# A helical minibinder against the strands and loops of a cupin

A phenylalanine near the N terminus stood out at this site on the target, a bacterial cupin. It lay among strands rich in valine and isoleucine, bordered by loops carrying charged residues.

Target sequence: MDATSTIFEDNDRVRVTEWRFEPGEETGWHRHELDYTVVPISTGTLTIVDRSGTETLNHMSDGIPYFRYAGAEHNVINRSDSELAFIEIEII

Starting minibinder, 94 residues: MKKKKKKKGNLSEEERMAEFRAAALEWMGQLFSSPLFQEFLRENPDLQPEYENFKRDLEEFSENLDEEDFREMFRAFAAILLAYLKWKRKKKKS

Predicted complex (target, then binder):
Amino acid sequence: MDATSTIFEDNDRVRVTEWRFEPGEETGWHRHELDYTVVPISTGTLTIVDRSGTETLNHMSDGIPYFRYAGAEHNVINRSDSELAFIEIEII
Amino acid sequence: MKKKKKKKGNLSEEERMAEFRAAALEWMGQLFSSPLFQEFLRENPDLQPEYENFKRDLEEFSENLDEEDFREMFRAFAAILLAYLKWKRKKKKS
């Protein structure tokens, strides 16, 4: 089941996307072509699956942003019992 | 014509973060001046003092933020942004 994405801004300077995951939902495999900041809307843990199949846990705290460099290729899965969501800000 | 350098490995993490910070600050200003964001503020007057304080702080820090100052500022911005995006989603549903 695919997570829901909503684009709030997409122009020459910035892309702002909300990702919302009901329990069990996932982004699907993707590669980040841009550096990005995540602004969590909820508190909880997402499972990150990388190219080798290794799973790591990524804990988000509501309202506390974190930065990531471009280049990650992974799938992001909500294996928790709660809806999880975040805003992804990509700067061109 | 600035090219975003990815995958070369030549740009330091500090250089990439500095470029991100500068672009993010510019985007924050554009967002705040947008008509839709101003409508949000009018409908949420409790946020006006917080927004004015943040805008003043942003003007003071617009040039040479170090990483820790940026994180602190961006955390404050995130609170306003999250409220705006939640409001915008409700508008879309109505």

All structures and outcomes below came from a prediction model, and none was measured in the laboratory. A script chose the swaps, which were always in the binder. Each mutant was made from, and compared with, the best design so far, called the parent. The starting design had no reliably predicted binding mode.

## Helix 1 and the strand face

A24->I/F74->S, in helices 1 and 4, was predicted to be tolerated but brought no gain, so the starting design remained the parent. Neither version settled on the target, leaving no contacts to interpret.

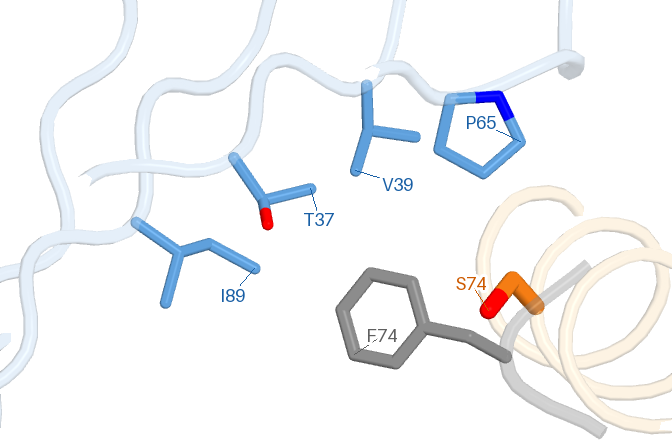
The F74->S swap near target T37, V39, P65 and I89, with the old side chain in gray, the new one in orange and target residues in blue. Throughout, dashed lines are the polar contacts of just the one model drawn; some don't hold up in repeat predictions, and the text doesn't count them.

With K8->R/A23->G, the modelled interaction got stronger, and this mutant became the parent. A defined binding mode appeared, although R8, in a loop, made no lasting contact and G23, in helix 1, only grazed target I91. Removing the methyl group may have let the helix approach more closely, but neither swap was tested alone.

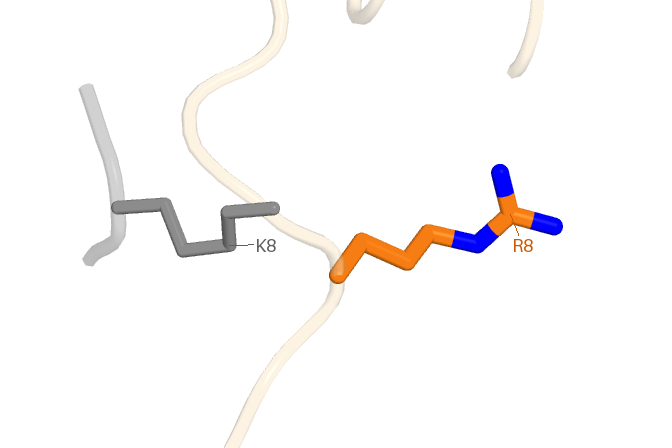
The K8->R swap, with the old binder overlaid on the new pose and no target residue near enough to draw.

K3->R/F20->H/A24->M was predicted to be advantageous and was carried forward. In helix 1, H20 kept the phenylalanine's packing against target Y36, F67 and I91, and formed a hydrogen bond to target T37, which a phenyl ring cannot do. A24 had hardly reached target I91, whereas the longer M24 lay against both I89 and I91. Loop position 3 stayed free of steady contacts, so the helix swaps were the likelier contributors.

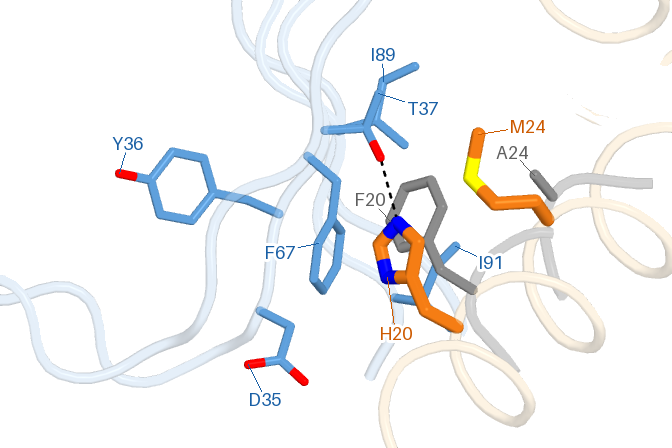
F20->H and A24->M beside target D35, Y36, T37, F67, I89 and I91.

H20->F/G23->Y/E26->D, all in helix 1, was predicted to be severely damaging and was discarded. No dependable binding mode remained. The swaps removed the histidine that bonded to target T37 and shortened the glutamate paired with target R13. Since phenylalanine at position 20 had already been compatible with docking, crowding by tyrosine in the glycine's place was a plausible cause.

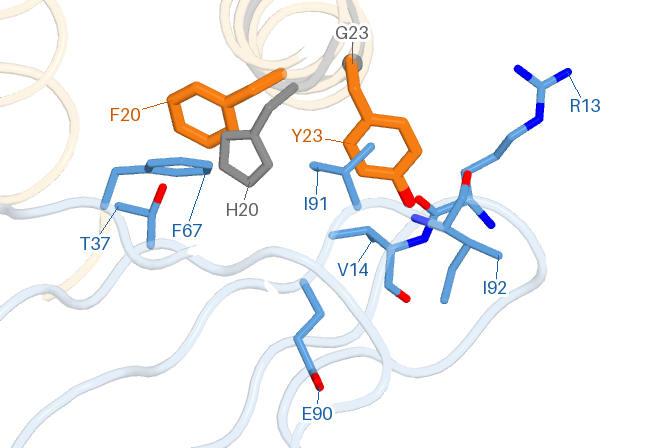
H20->F and G23->Y overlaid on the parent's pose, near target R13, V14, T37, F67 and I91.

## The edges at target F8 and D35

Y84->V/L85->Q/K88->H, in helix 4, was far inferior by the score, and the parent was retained. The model could no longer place the binder with confidence. In the parent, Y84 had only brushed target E9, but L85 had packed against target F8 and I87, and K88 had bonded to the F8 backbone and formed a salt bridge with E9. A polar glutamine probably suited the leucine's hydrophobic patch poorly.

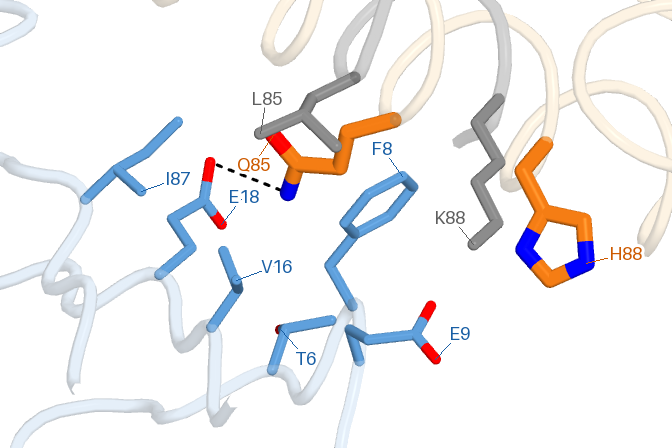
L85->Q and K88->H near target F8, E9, V16, E18 and I87.

For W27->N/R89->Y, the modelled interaction got much weaker, and the mutant was dropped. Its placement was uncertain. W27, in helix 1, had covered target V14, V16 and I89, a nonpolar surface ill matched to a small amide. R89, in helix 4, had rested on target F8 and paired with target E18, a charge interaction that tyrosine could not supply.

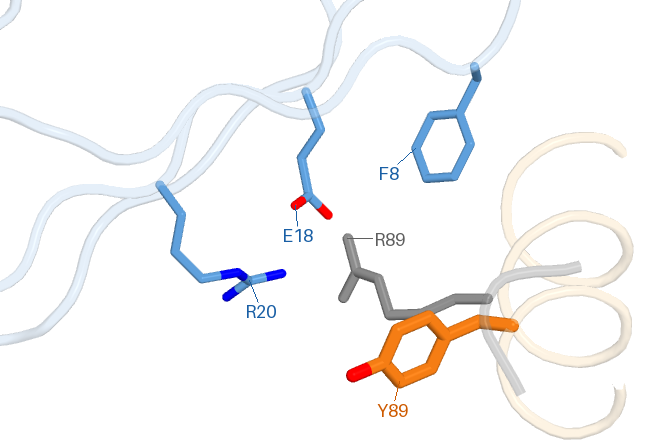
R89->Y overlaid on the parent's pose, beside target F8, E18 and R20.

R16->G/R89->N was predicted to be very harmful and was not kept. R16, in helix 1, had formed a salt bridge with target D35 and packed against Y69, whereas glycine merely skimmed target F67 and Y69. N89 made no steady contact, so salt bridges were lost on both helices. Binder E13 also lost its backbone hydrogen bond to target Y69, and binder F74 and L82 came off target T37 and V39, suggesting wider loosening.

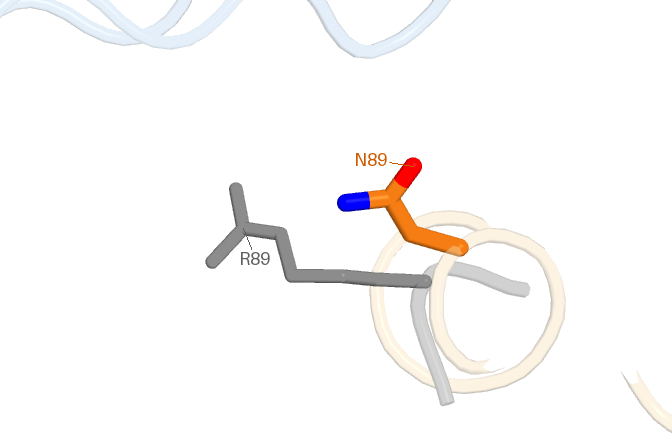
R89->N, with the old binder overlaid on the new pose and no target residue within drawing range.

The parent also stayed in place after R16->Y/L85->A, which was predicted to be highly damaging. No convincing complex emerged. Tyrosine offered no positive charge for target D35, and alanine was probably too short to span target F8 and I87. Either change could have been responsible.

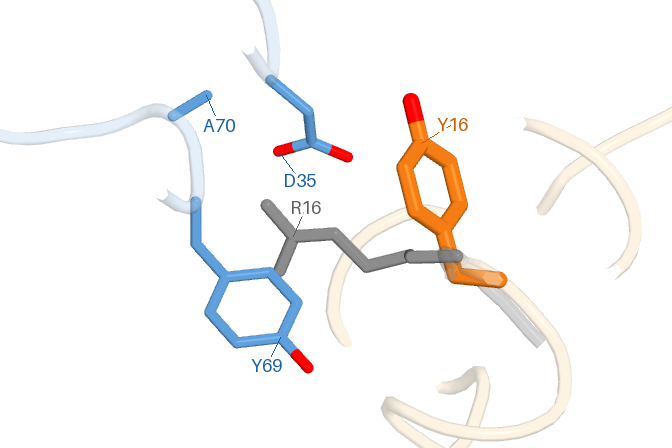
R16->Y overlaid on the parent's pose, next to target D35, Y69 and A70.

## The valine patch and helix 4

W27->A/Y84->H/K88->L was inferior by the score and was set aside. A27 made only glancing contact with target V14, I89 and I91, and H84 had no stable partner. L88 packed on target F8 in place of the lysine's polar bonds. The binder shifted, separating its E13 from target Y69 and its M24 from target I91, perhaps because the large ring at position 27 had helped seat helix 1.

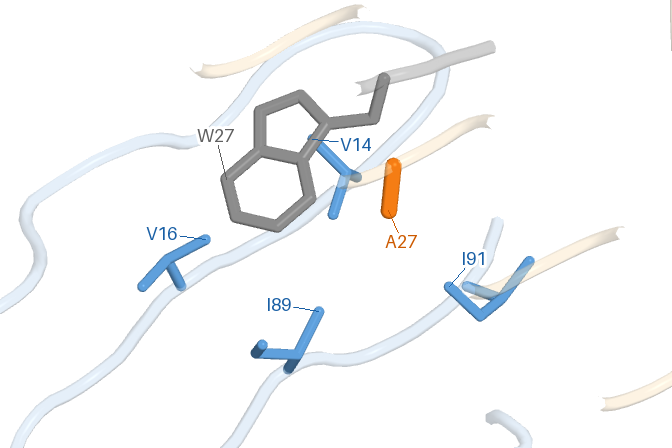
W27->A facing target V14, V16, I89 and I91.

W27->Y/L82->K/K88->V was predicted to be helpful and gave a new parent. Tyrosine preserved aromatic packing on target V14 and V16. In helix 4, K82 left the leucine's partner, target V39, to lie along I41 and form a salt bridge with D62. V88 packed on target F8, indicating that the earlier lysine's bonds were dispensable here. Binder L81 gained contact with target I89, while binder F74 lost T37, V39 and P65. The new charge pair may have helped, but it was not isolated.

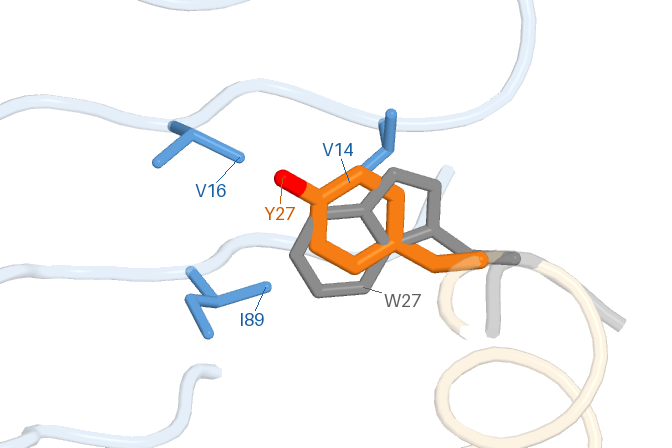
W27->Y against target V14, V16 and I89.

## The loops and the rim

The helix 4 pair R75->E/K92->R was superior by the score and was adopted. E75 lay against target I64 and P65, where arginine had touched only I64. K92 had lacked a steady partner, but R92 hydrogen-bonded to the backbone of target I7 and packed on F8. Arginine's long reach and several hydrogen-bond donors plausibly suited this strand edge.

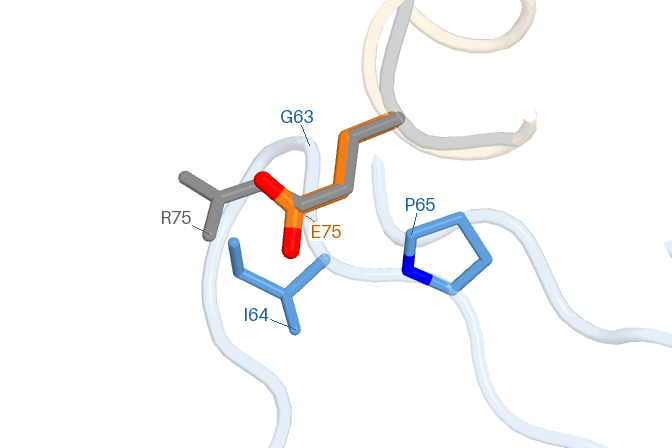
R75->E alongside target G63, I64 and P65.

R71->Q/R89->K, also in helix 4, made the modelled interaction stronger and was kept. Q71 formed a hydrogen bond to the backbone of target P65, where arginine had made no lasting contact. K89 retained the F8 packing and the salt bridge to target E18 and also packed against E18, though it remained near the like-charged target R20. Binder F74 regained target P65, and binder A78 lost its packing on V39. Unlike tyrosine and asparagine, lysine conserved the charge that position 89 appeared to need.

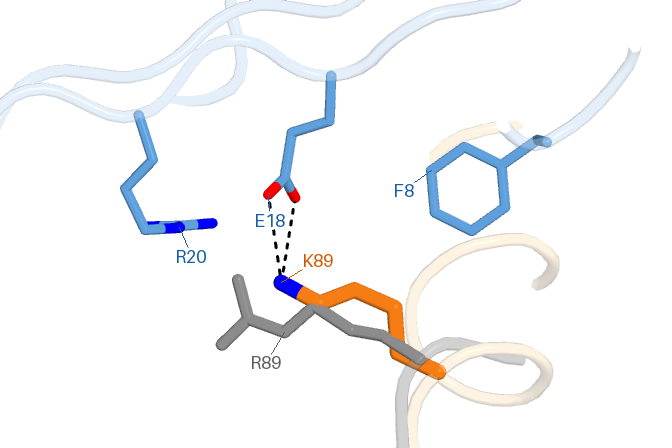
R89->K beside target F8, E18 and R20.

E13->L/L47->M/L65->S was predicted to be advantageous and replaced the parent. The contacts did not explain why. In helix 1, L13 made the same backbone hydrogen bond and packing with target Y69 as the glutamate had. Position 47 in helix 3 and position 65 in a loop had no steady target contact before or after.

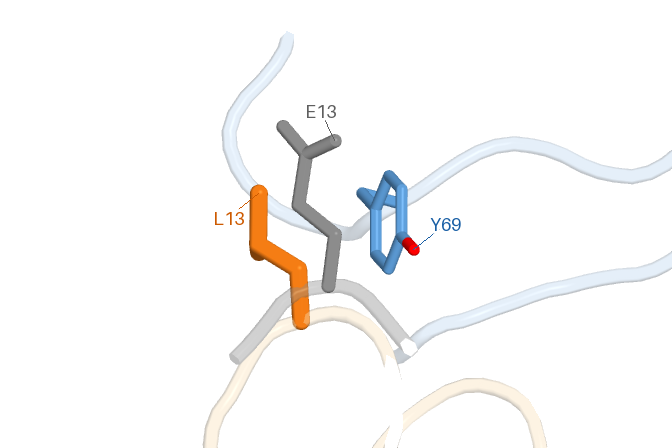
E13->L next to target Y69.

R3->Q/E26->D/E75->T was predicted to be harmless, with no advantage, and the parent stood. By then R3 was bonding to the backbone of target I92 while sitting near the like-charged target R13, and glutamine gave up both interactions. D26 kept the salt bridge to R13 without the glutamate's packing, and T75 only brushed target G63 to P65. Binder F74 left target P65, but new packing by binder A78 and L81 may have offset these losses.

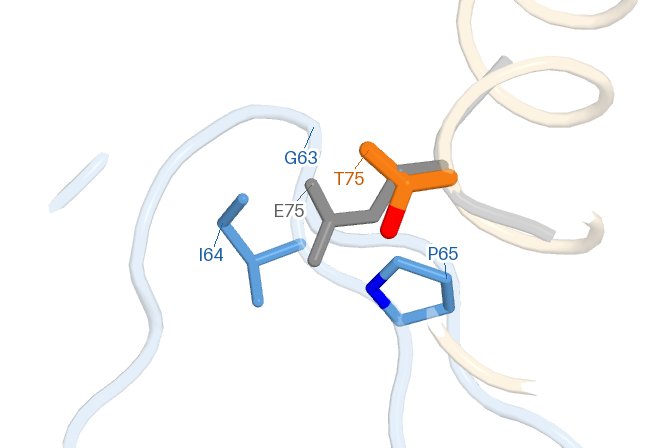
E75->T near target G63, I64 and P65.

Under E26->D/Q71->F/E75->W, the modelled interaction got far weaker, and the swaps were rejected. D26 again paired with target R13, and its earlier tolerance pointed toward the two aromatics. F71 lost the hydrogen bond to target P65 and scarcely met the loop, while W75 reached only the same residues as the glutamate. Binder M24 and Y27 lost contact with target T37 and I89, respectively, so the added bulk may have disturbed helix 1 from a distance.

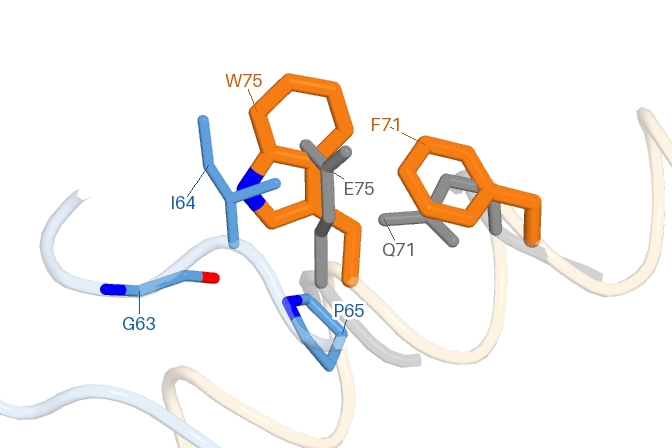
E75->W and Q71->F at target G63, I64 and P65.

E26->Q/A78->V was predicted to be harmful and went no further. Neutral Q26 lost the salt bridge to target R13. In helix 4, V78 packed on target V39, G63 and P65, which alanine had only grazed, and binder F74 gained target T37. However, binder Y27 came off target I89 and binder E75 off I64. Either the missing charge or wedging by valine could have outweighed the extra packing.

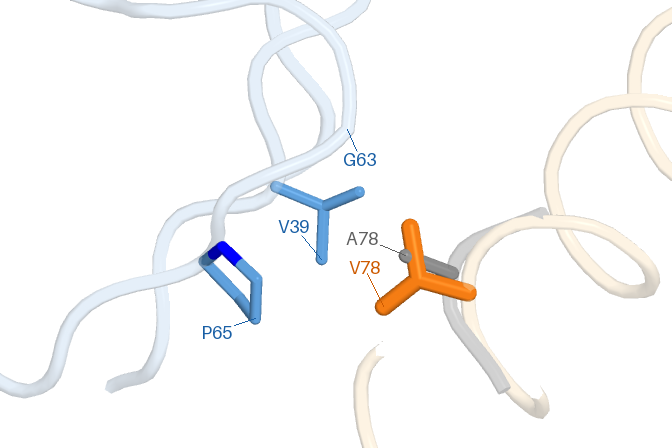
A78->V among target V39, G63 and P65.

R16->M/M17->F/L81->I proved far inferior by the score, leaving the parent unchanged. M16 still packed on target Y69 but could not form the salt bridge with D35. F17, in helix 1, touched target F67 as methionine had. In helix 4, I81 traded faint contacts with target I87 and I89 for packing on V39. With packing largely preserved, the lost charge was the likeliest explanation.

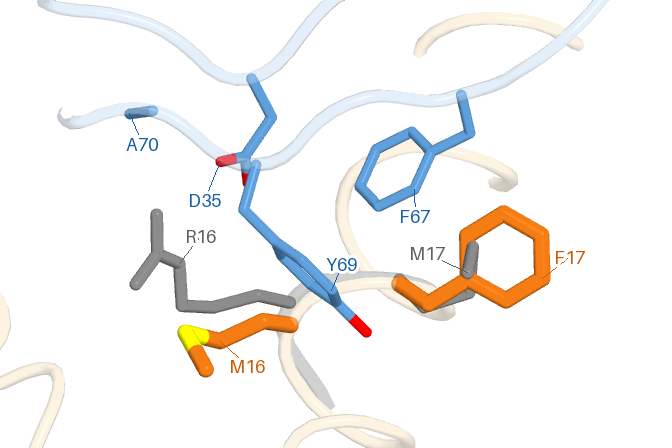
R16->M and M17->F near target D35, F67, Y69 and A70.

R16->F/A78->Q/L85->S was predicted to be strongly damaging and was not retained. The binder had no trustworthy placement. The swaps removed the partner of target D35, put a longer side chain close to target V39 and P65, and set a small polar residue against target F8 and I87. Their effects could not be separated.

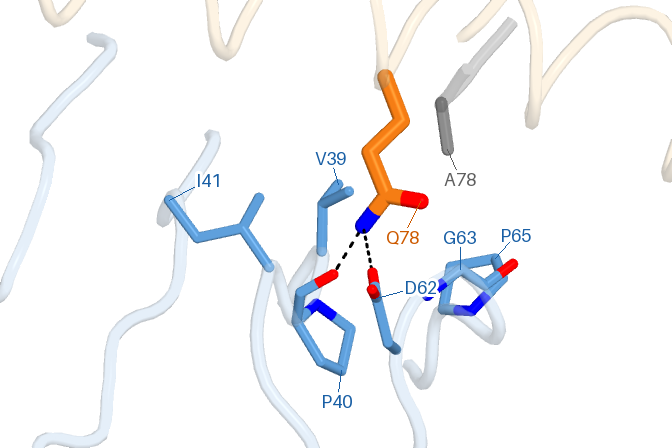
A78->Q surrounded by target V39, I41, D62, G63 and P65.

## What the target wanted from a binder

The best design was the parent produced by E13->L/L47->M/L65->S. It was far superior to the start by the score, and its interface was predicted with confidence.

Final sequence: MKRKKKKRGNLSLEERMAEHRAGMLEYMGQLFSSPLFQEFLRENPDMQPEYENFKRDLEEFSENSDEEDFQEMFEAFAAILKAYLKWVKKKRKS

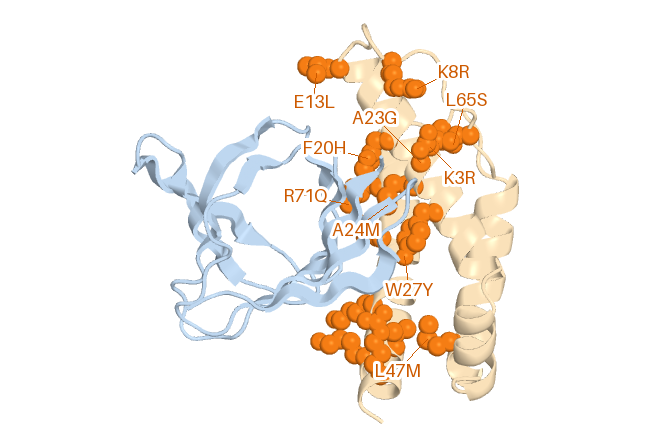
The final complex, with the target in pale blue, the binder in pale orange and side chains differing from the start as orange spheres.

The predictions favored two helices laying nonpolar side chains across the target's strands. On helix 1, these were M24 against target I89 and I91 and an aromatic at position 27 over target V14 and V16, with H20 combining ring packing and a hydrogen bond to target T37. On helix 4, L85 covered target F8 and I87, with V88 also on F8.

Around this core, the predictions favored complementary charges: binder R16 for target D35, an acid at position 26 for target R13, K82 for target D62, and lysine or arginine at position 89 for target E18. Binder Q71 and R92 added hydrogen bonds to the target backbone.

They disfavored mutants that removed the charge at position 16, 26 or 89, put small or polar residues in place of the aromatic at 27 or the leucine at 85, enlarged G23 or A78, or placed aromatics at 71 and 75. Because every mutant combined several swaps, these preferences remained inferences about individual positions.